User: The target is 5-formyltetrahydrofolate cyclo-ligase from Pasteurellaceae: MLFDSLEPTGSRTTTDSGTSGLVMYSHSITHSITEQRQRIRKEMRTLRKRLSPQQQAFAAQSIINPALDLLCDYQADRIGFYLPFEGEISPLELMQQIALLGKKCYVPVLHPFSANQLLFLEYHSDCLHTNRFGILQPRLDLRKVLPVSELEMLFVPLVACDKNANRIGMGGGFYDRTLSQSPHLVSVGLAHRFQQLDKLPIQPWDTPLNHLILGDCE

The starting design is a 94-residue minibinder: GKEEYAKELKEIMEKALKEADFDTDDDDEFMYLYAVDTMKDQLDYLFKHFSPKYIVKELIKYFEGAKDNFNEEVKPLFDELIKQLKEHLKEVES

Predicted starting complex, target first:
């Protein structure tokens, strides 16, 4: 884990009084939740970028069977995905296997008229382009949009997660807004094992994911 | 025609992109850049289906609505972009 616990509990730095292990935590400066989340984002993005292509390929493979098990458990037929960015576990091989099962995959594009919202477009590999940031995106085509109310499962990108399935994503709140508006949607986070921390700094409006699948880079 | 309006709007969006730090490590500034670039890439499609006046009005609403979700360091970037879009709207309406 990249952070020692930021909580006043669980450390044993002073034991001079009853809760003495926690007194040292009381001495520590508590950064704002915003600052703590930014620090976590920087550290996780750095580690994620250092993975070799072989480690990324192994991780991408390692999440397939657990993800297929979830699809089977929920009998999901219309599944949303992200397109991988900057060391995120790639769902692209999973998407191919899901398509072979006769299921439909959908990928996001920013909604052109609704701030902080996503549209989900039926995925076809020849419909993608690379933007100036090196990120794959589908071309906007309103005829290919599936309403979010018709998605059954959504694989969600993250920078960090914890054991309670809380997540920290990139800024802008796009997946947070999608999830908050779609309580029917089964949310699944894909993460490298090192991205799971013991406990994330969360805010009252954060909603945990339904599932996490941790990938292995070896 | 619509091609000239799309070109002018793309130039406004490209100028906004150049005013931000492409190599930023601020997640909010990155999301601003990502949103502006994505909207710019969508313009050709949007102009096939919507009027220039409608598109510019919707972009103004989009960025006005998004601004409040971003940190204080990024808000001036939104303000300048919105200003340029509003000036462009006056030209489109004339």
């Amino acid at each position: 884990m990249l952070f020692d616990s930021l909580e006043p509990t669980g450390s044993r730095t002073t034991t001079d009084s009853g809760t003495s292990g926690l007194v040292m935590y009381s001495h520590s400066i508590t950064h704002s939740i915003t600052e703590q989340r930014q620090r976590i984002r920087k550290e996780m993005r750095t580690l994620r970028k250092r993975l070799s292509p072989q480690q990324q390929a192994f991780a991408a493979q390692s999440i397939i069977n657990p993800a297929l098990d979830l699809l089977c458990d929920y009998q999901a037929d219309r599944i949303g995905f992200y397109l991988p960015f900057e060391g995120e576990i790639s769902p692209l091989e999973l998407m191919q296997q899901i398509a072979l099962l006769g299921k439909k995959c959908y990928v996001p594009v920013l909604h052109p008229f609704s701030a902080n919202q996503l549209l989900f477009l039926e995925y076809h590999s020849d419909c993608l382009h690379t933007n100036r940031f090196g990120i794959l995106q589908p071309r906007l085509d309103l005829r290919k949009v599936l309403p979010v109310s018709e998605l059954e499962m959504l694989f969600v990108p993250l920078v960090a997660c914890d054991k309670n399935a809380n997540r920290i994503g990139m800024g802008g709140g796009f997946y947070d807004r999608t999830l908050s508006q779609s309580p029917h949607l089964v949310s699944v986070g894909l993460a490298h094992r090192f991205q799971q921390l013991d406990k994330l700094p969360i805010q009252p409006w954060d909603t945990p994911l339904n599932h996490l699948i941790l990938g292995d880079c070896e | 025609g619509k091609e000239e309006y799309a070109k002018e709007l793309k130039e406004i969006m490209e100028k906004a992109l150049k005013e931000a730090d492409f190599d930023t490590d601020d997640d909010d500034e990155f999301m601003y850049l990502y949103a502006v670039d994505t909207m710019k890439d969508q313009l050709d499609y949007l102009f096939k289906h919507f009027s220039p006046k409608y598109i510019v009005k919707e972009l103004i609403k989009y960025f006005e609505g998004a601004k409040d979700n971003f940190n204080e360091e990024v808000k001036p970037l939104f303000d300048e972009l919105i200003k340029q879009l509003k000036e462009h709207l006056k030209e489109v309406e004339s």

Where do they meet?

Expert: The structures and binding effects here are all computational predictions, with no experiments behind them. Binder helix 2 runs across target L110, F133, I135 and L140, near the charged R45 and R132. Binder helix 3 meets the target loop from P112 to N116. Each step makes substitutions in the incumbent, the best binder so far, and is compared with it.

User: What happens with F30->M, A66->H and N69->Y?

Expert: The step is computed to be strongly unfavorable. Binder F30 packs against target F85, F133 and I135, whereas methionine keeps only F85. H66 and Y69 add contacts, but these may not make up for the missing ring.

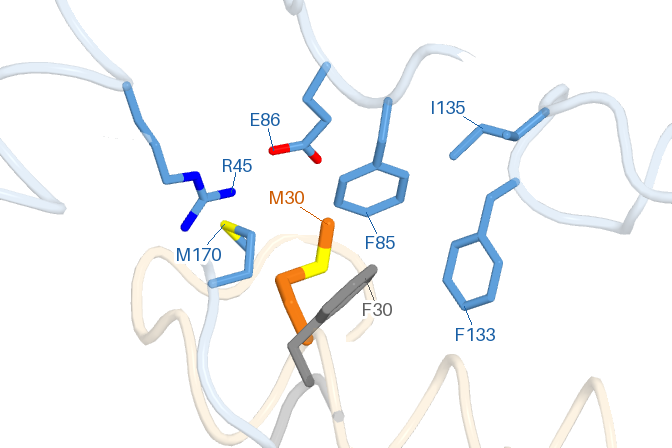
F30->M near target F85, F133 and I135, with the old side chain gray, the new one orange and target residues blue. In every panel, a dashed line is a polar contact in that particular model; the description keeps to bonds found in a majority of the models.

User: And E14->W, Q42->F and F70->S?

Expert: These are computed to be very unfavorable, with no reliable placement on the target. Binder E14 can no longer form its salt bridge to target R132, and phenylalanine lacks the amide with which Q42 hydrogen-bonds to the target's L110 backbone. Either loss could matter, as could shrinking F70.

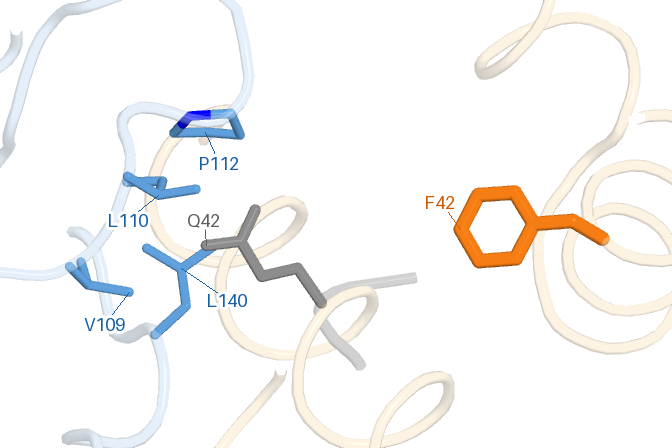
Q42->F near target L110 and L140, overlaid on the earlier pose.

User: How about D27->R, M31->H, T38->I and Y62->Q?

Expert: Together they are computed to be highly unfavorable, and the binding pose becomes uncertain. Arginine replaces an acid paired with target R45, inviting repulsion. The step also removes T38's hydroxyl and Y62's ring, so the cause is unresolved.

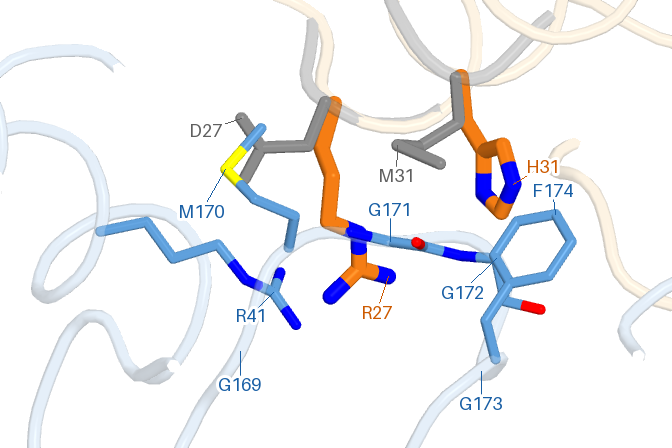
D27->R and M31->H near target R41, M170 and F174, overlaid on the earlier pose.

User: What of A35->M, D37->L, M39->S and Y45->E?

Expert: The effect is computed to be sharply unfavorable, without a trustworthy pose. Serine offers little to replace binder M39's packing on target L110 and P112, which is one possible cause.

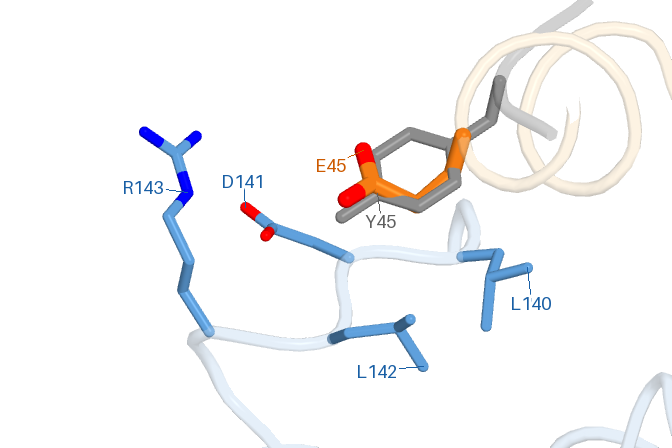
Y45->E near target L140, D141 and L142, overlaid on the earlier pose.

User: Suppose it is A35->K, M39->L and Y45->E.

Expert: That is computed to be favorable and becomes the incumbent. Where alanine only grazes target L110, K35 packs against it and hydrogen-bonds to the A115 backbone. L39 keeps P112 covered, and binder H49 now touches target L142. E45 retains the hydrogen bond to the L142 backbone despite sitting near the like-charged D141. Binder T38 loses its bond to target Q137. No substitution can be credited alone, but Y45->E evidently need not disrupt the pose.

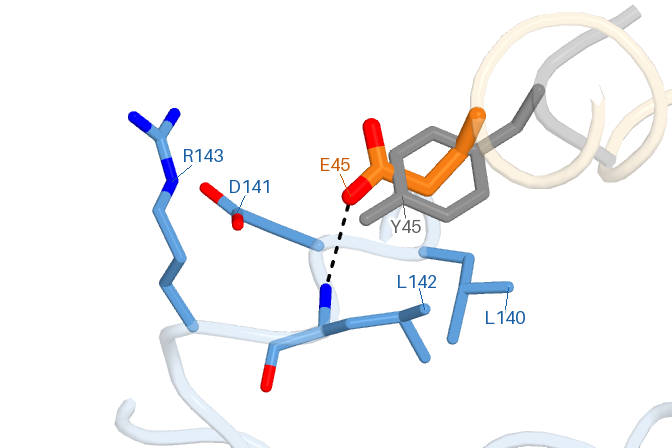
Y45->E beside target L140, D141 and L142.

User: Next, L33->A, K35->T, L46->E and F50->W?

Expert: This set is computed to be markedly unfavorable. T35 loses the bond to target A115. Binder L46 nestles among target P112, F113 and L140, while glutamate keeps only P112 and brings charge into a greasy patch. W50's added contact with target L142 apparently cannot compensate.

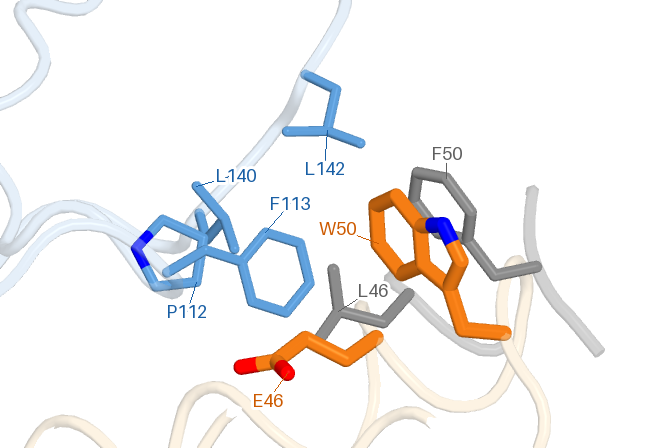
L46->E and F50->W near target P112, F113, L140 and L142.

User: What do D37->L, D41->E and Y54->F do?

Expert: They are computed to be roughly neutral, so the incumbent stays. L37 gives up the salt bridge to target R132 but packs along N131, R132 and F133. The longer E41 hydrogen-bonds to target H129 and Q137, and F54 still meets F113. Gains and losses may cancel.

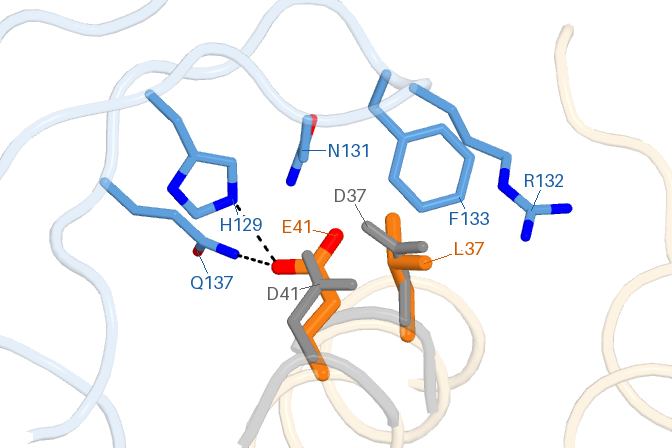
D37->L and D41->E near target H129, R132 and Q137.

User: And L39->M, E45->N and Y62->V?

Expert: The combination is computed to be very unfavorable, with no dependable pose. Methionine at 39 is compatible with the starting interface, so suspicion falls on the others, particularly valine, which is small for the target surface that Y62 covers from P112 to A115.

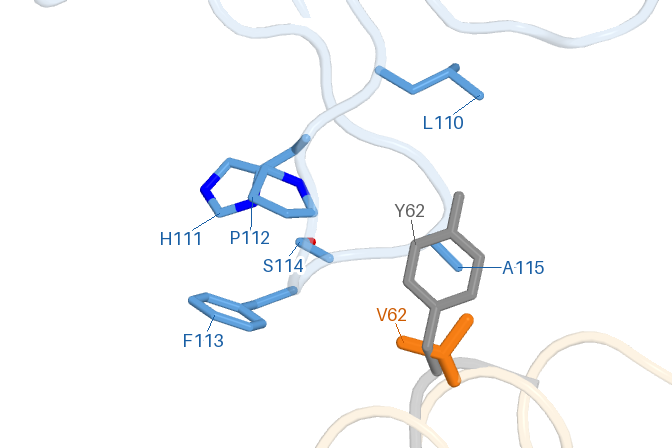
Y62->V beside target P112 to A115, overlaid on the earlier pose.

User: How do D28->E, L33->A, L59->F and A66->D fare?

Expert: They are computed to be favorable, and all carry forward into a new incumbent. F59 reaches target F113, which leucine does not steadily touch, and D66 settles against target A115. A33 still meets target F133, now joined by binder Y34, while position 28 stays out of steady contact. Added aromatic packing is a plausible reason, though it is not isolated.

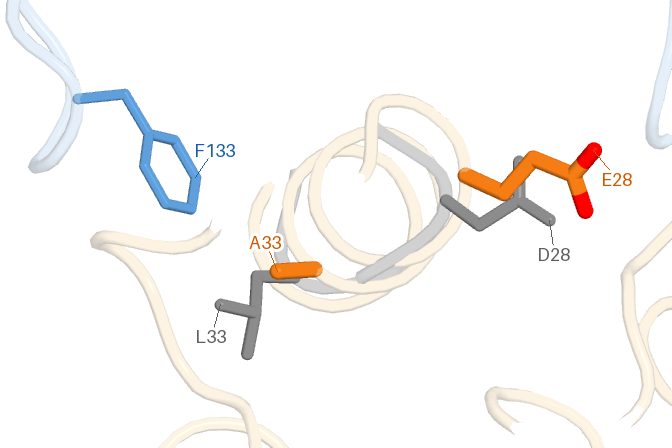
D28->E and L33->A, with target F133.

User: What about L39->T, F59->R and Y62->E?

Expert: These are computed to be heavily unfavorable. T39 lets go of target P112, R59 trades F113 packing for a bond to the P112 backbone, and E62 keeps only A115. Binder K35 also loses its hydrogen bond. This target loop seems to prefer hydrophobic cover.

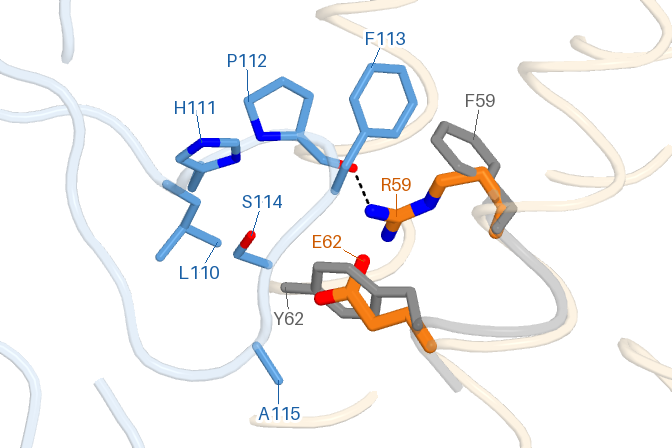
Y62->E and F59->R around target P112, F113 and A115.

User: Then E14->D, Y34->W, Q42->I and L46->A?

Expert: The outcome is computed to be strongly unfavorable, and placement is uncertain. Tryptophan may not fit Y34's space among target L110, F133 and I135. Binder Q42's amide and most of L46's bulk also disappear.

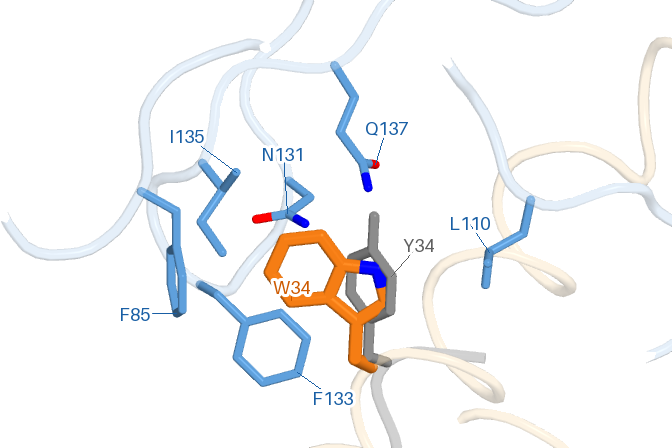
Y34->W near target L110, F133 and I135, overlaid on the earlier pose.

User: And D27->S, D37->L and F59->W?

Expert: Their net effect is computed to be about neutral, leaving the incumbent in place. S27 and L37 give up salt bridges to target R45 and R132, although L37 again packs along N131 to F133. W59 keeps target F113 and adds a bond to the P112 backbone. Neither bridge appears essential here.

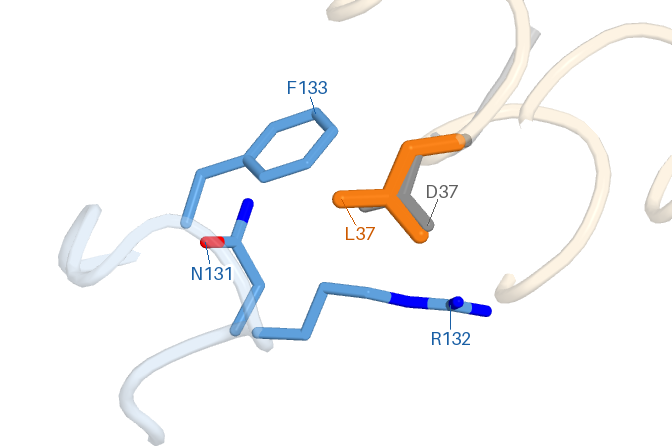
D37->L beside target N131, R132 and F133.

User: What comes of Y34->F, K35->Q, Q42->L and E58->D?

Expert: They are computed to be highly unfavorable, with no convincing pose. Leucine cannot make Q42's side-chain hydrogen bond, and Q35 may not reproduce lysine's bond to target A115. The loss of Y34's hydroxyl cannot be judged separately.

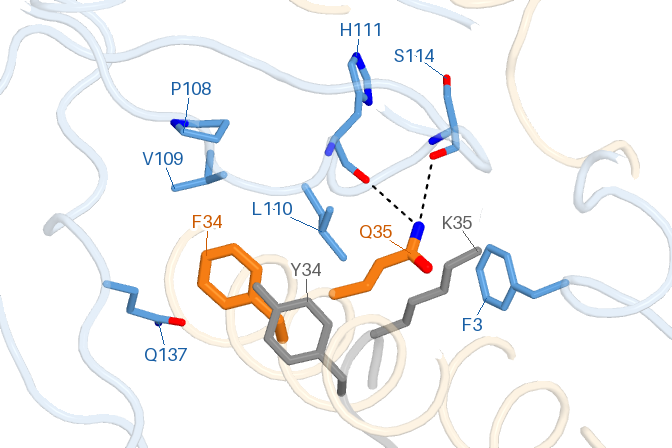
Y34->F and K35->Q near target L110 and Q137, overlaid on the earlier pose.

User: How about F22->N, Y34->R, K40->E and F59->M?

Expert: This step is computed to be severely unfavorable, again with an unresolved pose. It removes binder rings that cover target F133 and F113, probably outweighing any relief of the repulsion between binder K40 and target R132.

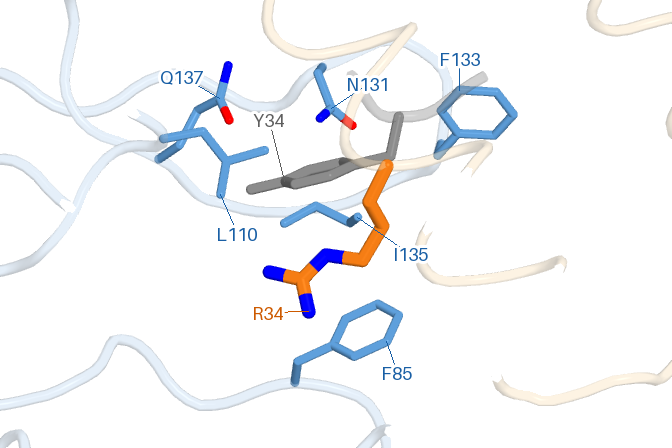
Y34->R near target L110, F133 and I135, overlaid on the earlier pose.

User: And L17->Q, F50->R and E58->V?

Expert: These are computed to be unfavorable, though less drastically. R50 loses phenylalanine's contacts with target F113 and L142. V58 still touches F113, but binder Y54 and F59 no longer do. Q17 packs against target R132, while binder E14's salt bridge there disappears.

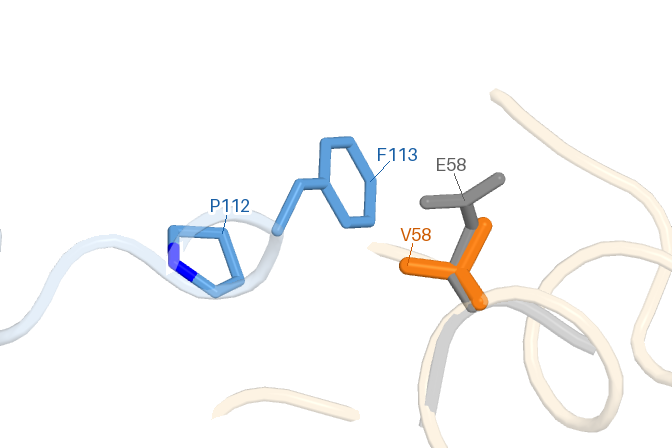
E58->V beside target P112 and F113.

User: Which design comes out best?

Expert: The incumbent carrying D28->E, L33->A, A35->K, M39->L, Y45->E, L59->F and A66->D is computed to be favorable relative to the start, with a confidently modelled interface: GKEEYAKELKEIMEKALKEADFDTDDDEEFMYAYKVDTLKDQLDELFKHFSPKYIVKEFIKYFEGDKDNFNEEVKPLFDELIKQLKEHLKEVES

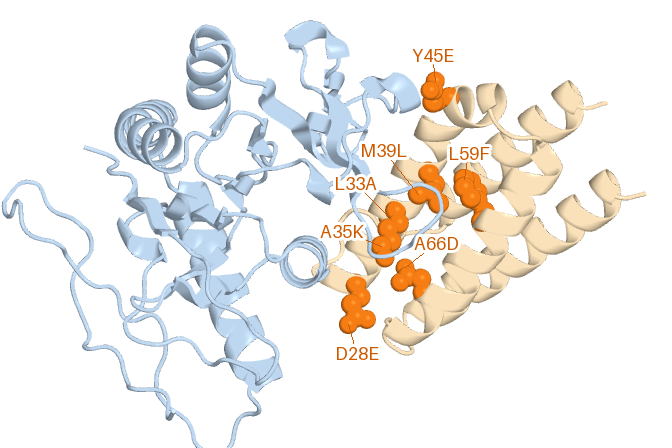
The final complex, with the target pale blue, the binder pale orange and side chains that differ from the start as orange spheres.

User: What does this target want from a binder?

Expert: The predictions favor hydrophobic cover on two patches. Binder F22, F30 and Y34 supply rings around target F133. Binder L39, L46, F50, Y62 and an aromatic residue at 59 enclose target P112 and F113. Binder K35 and Q42 add hydrogen bonds to the target backbone. Binder positions 33, 37 and 45 look more forgiving, and D27 can give way to serine.

The predictions argue against shrinking or charging the side chains that cover those patches, and against replacing binder Y34, Q42 or Y62. Because substitutions come in groups, these preferences are inferences about individual positions.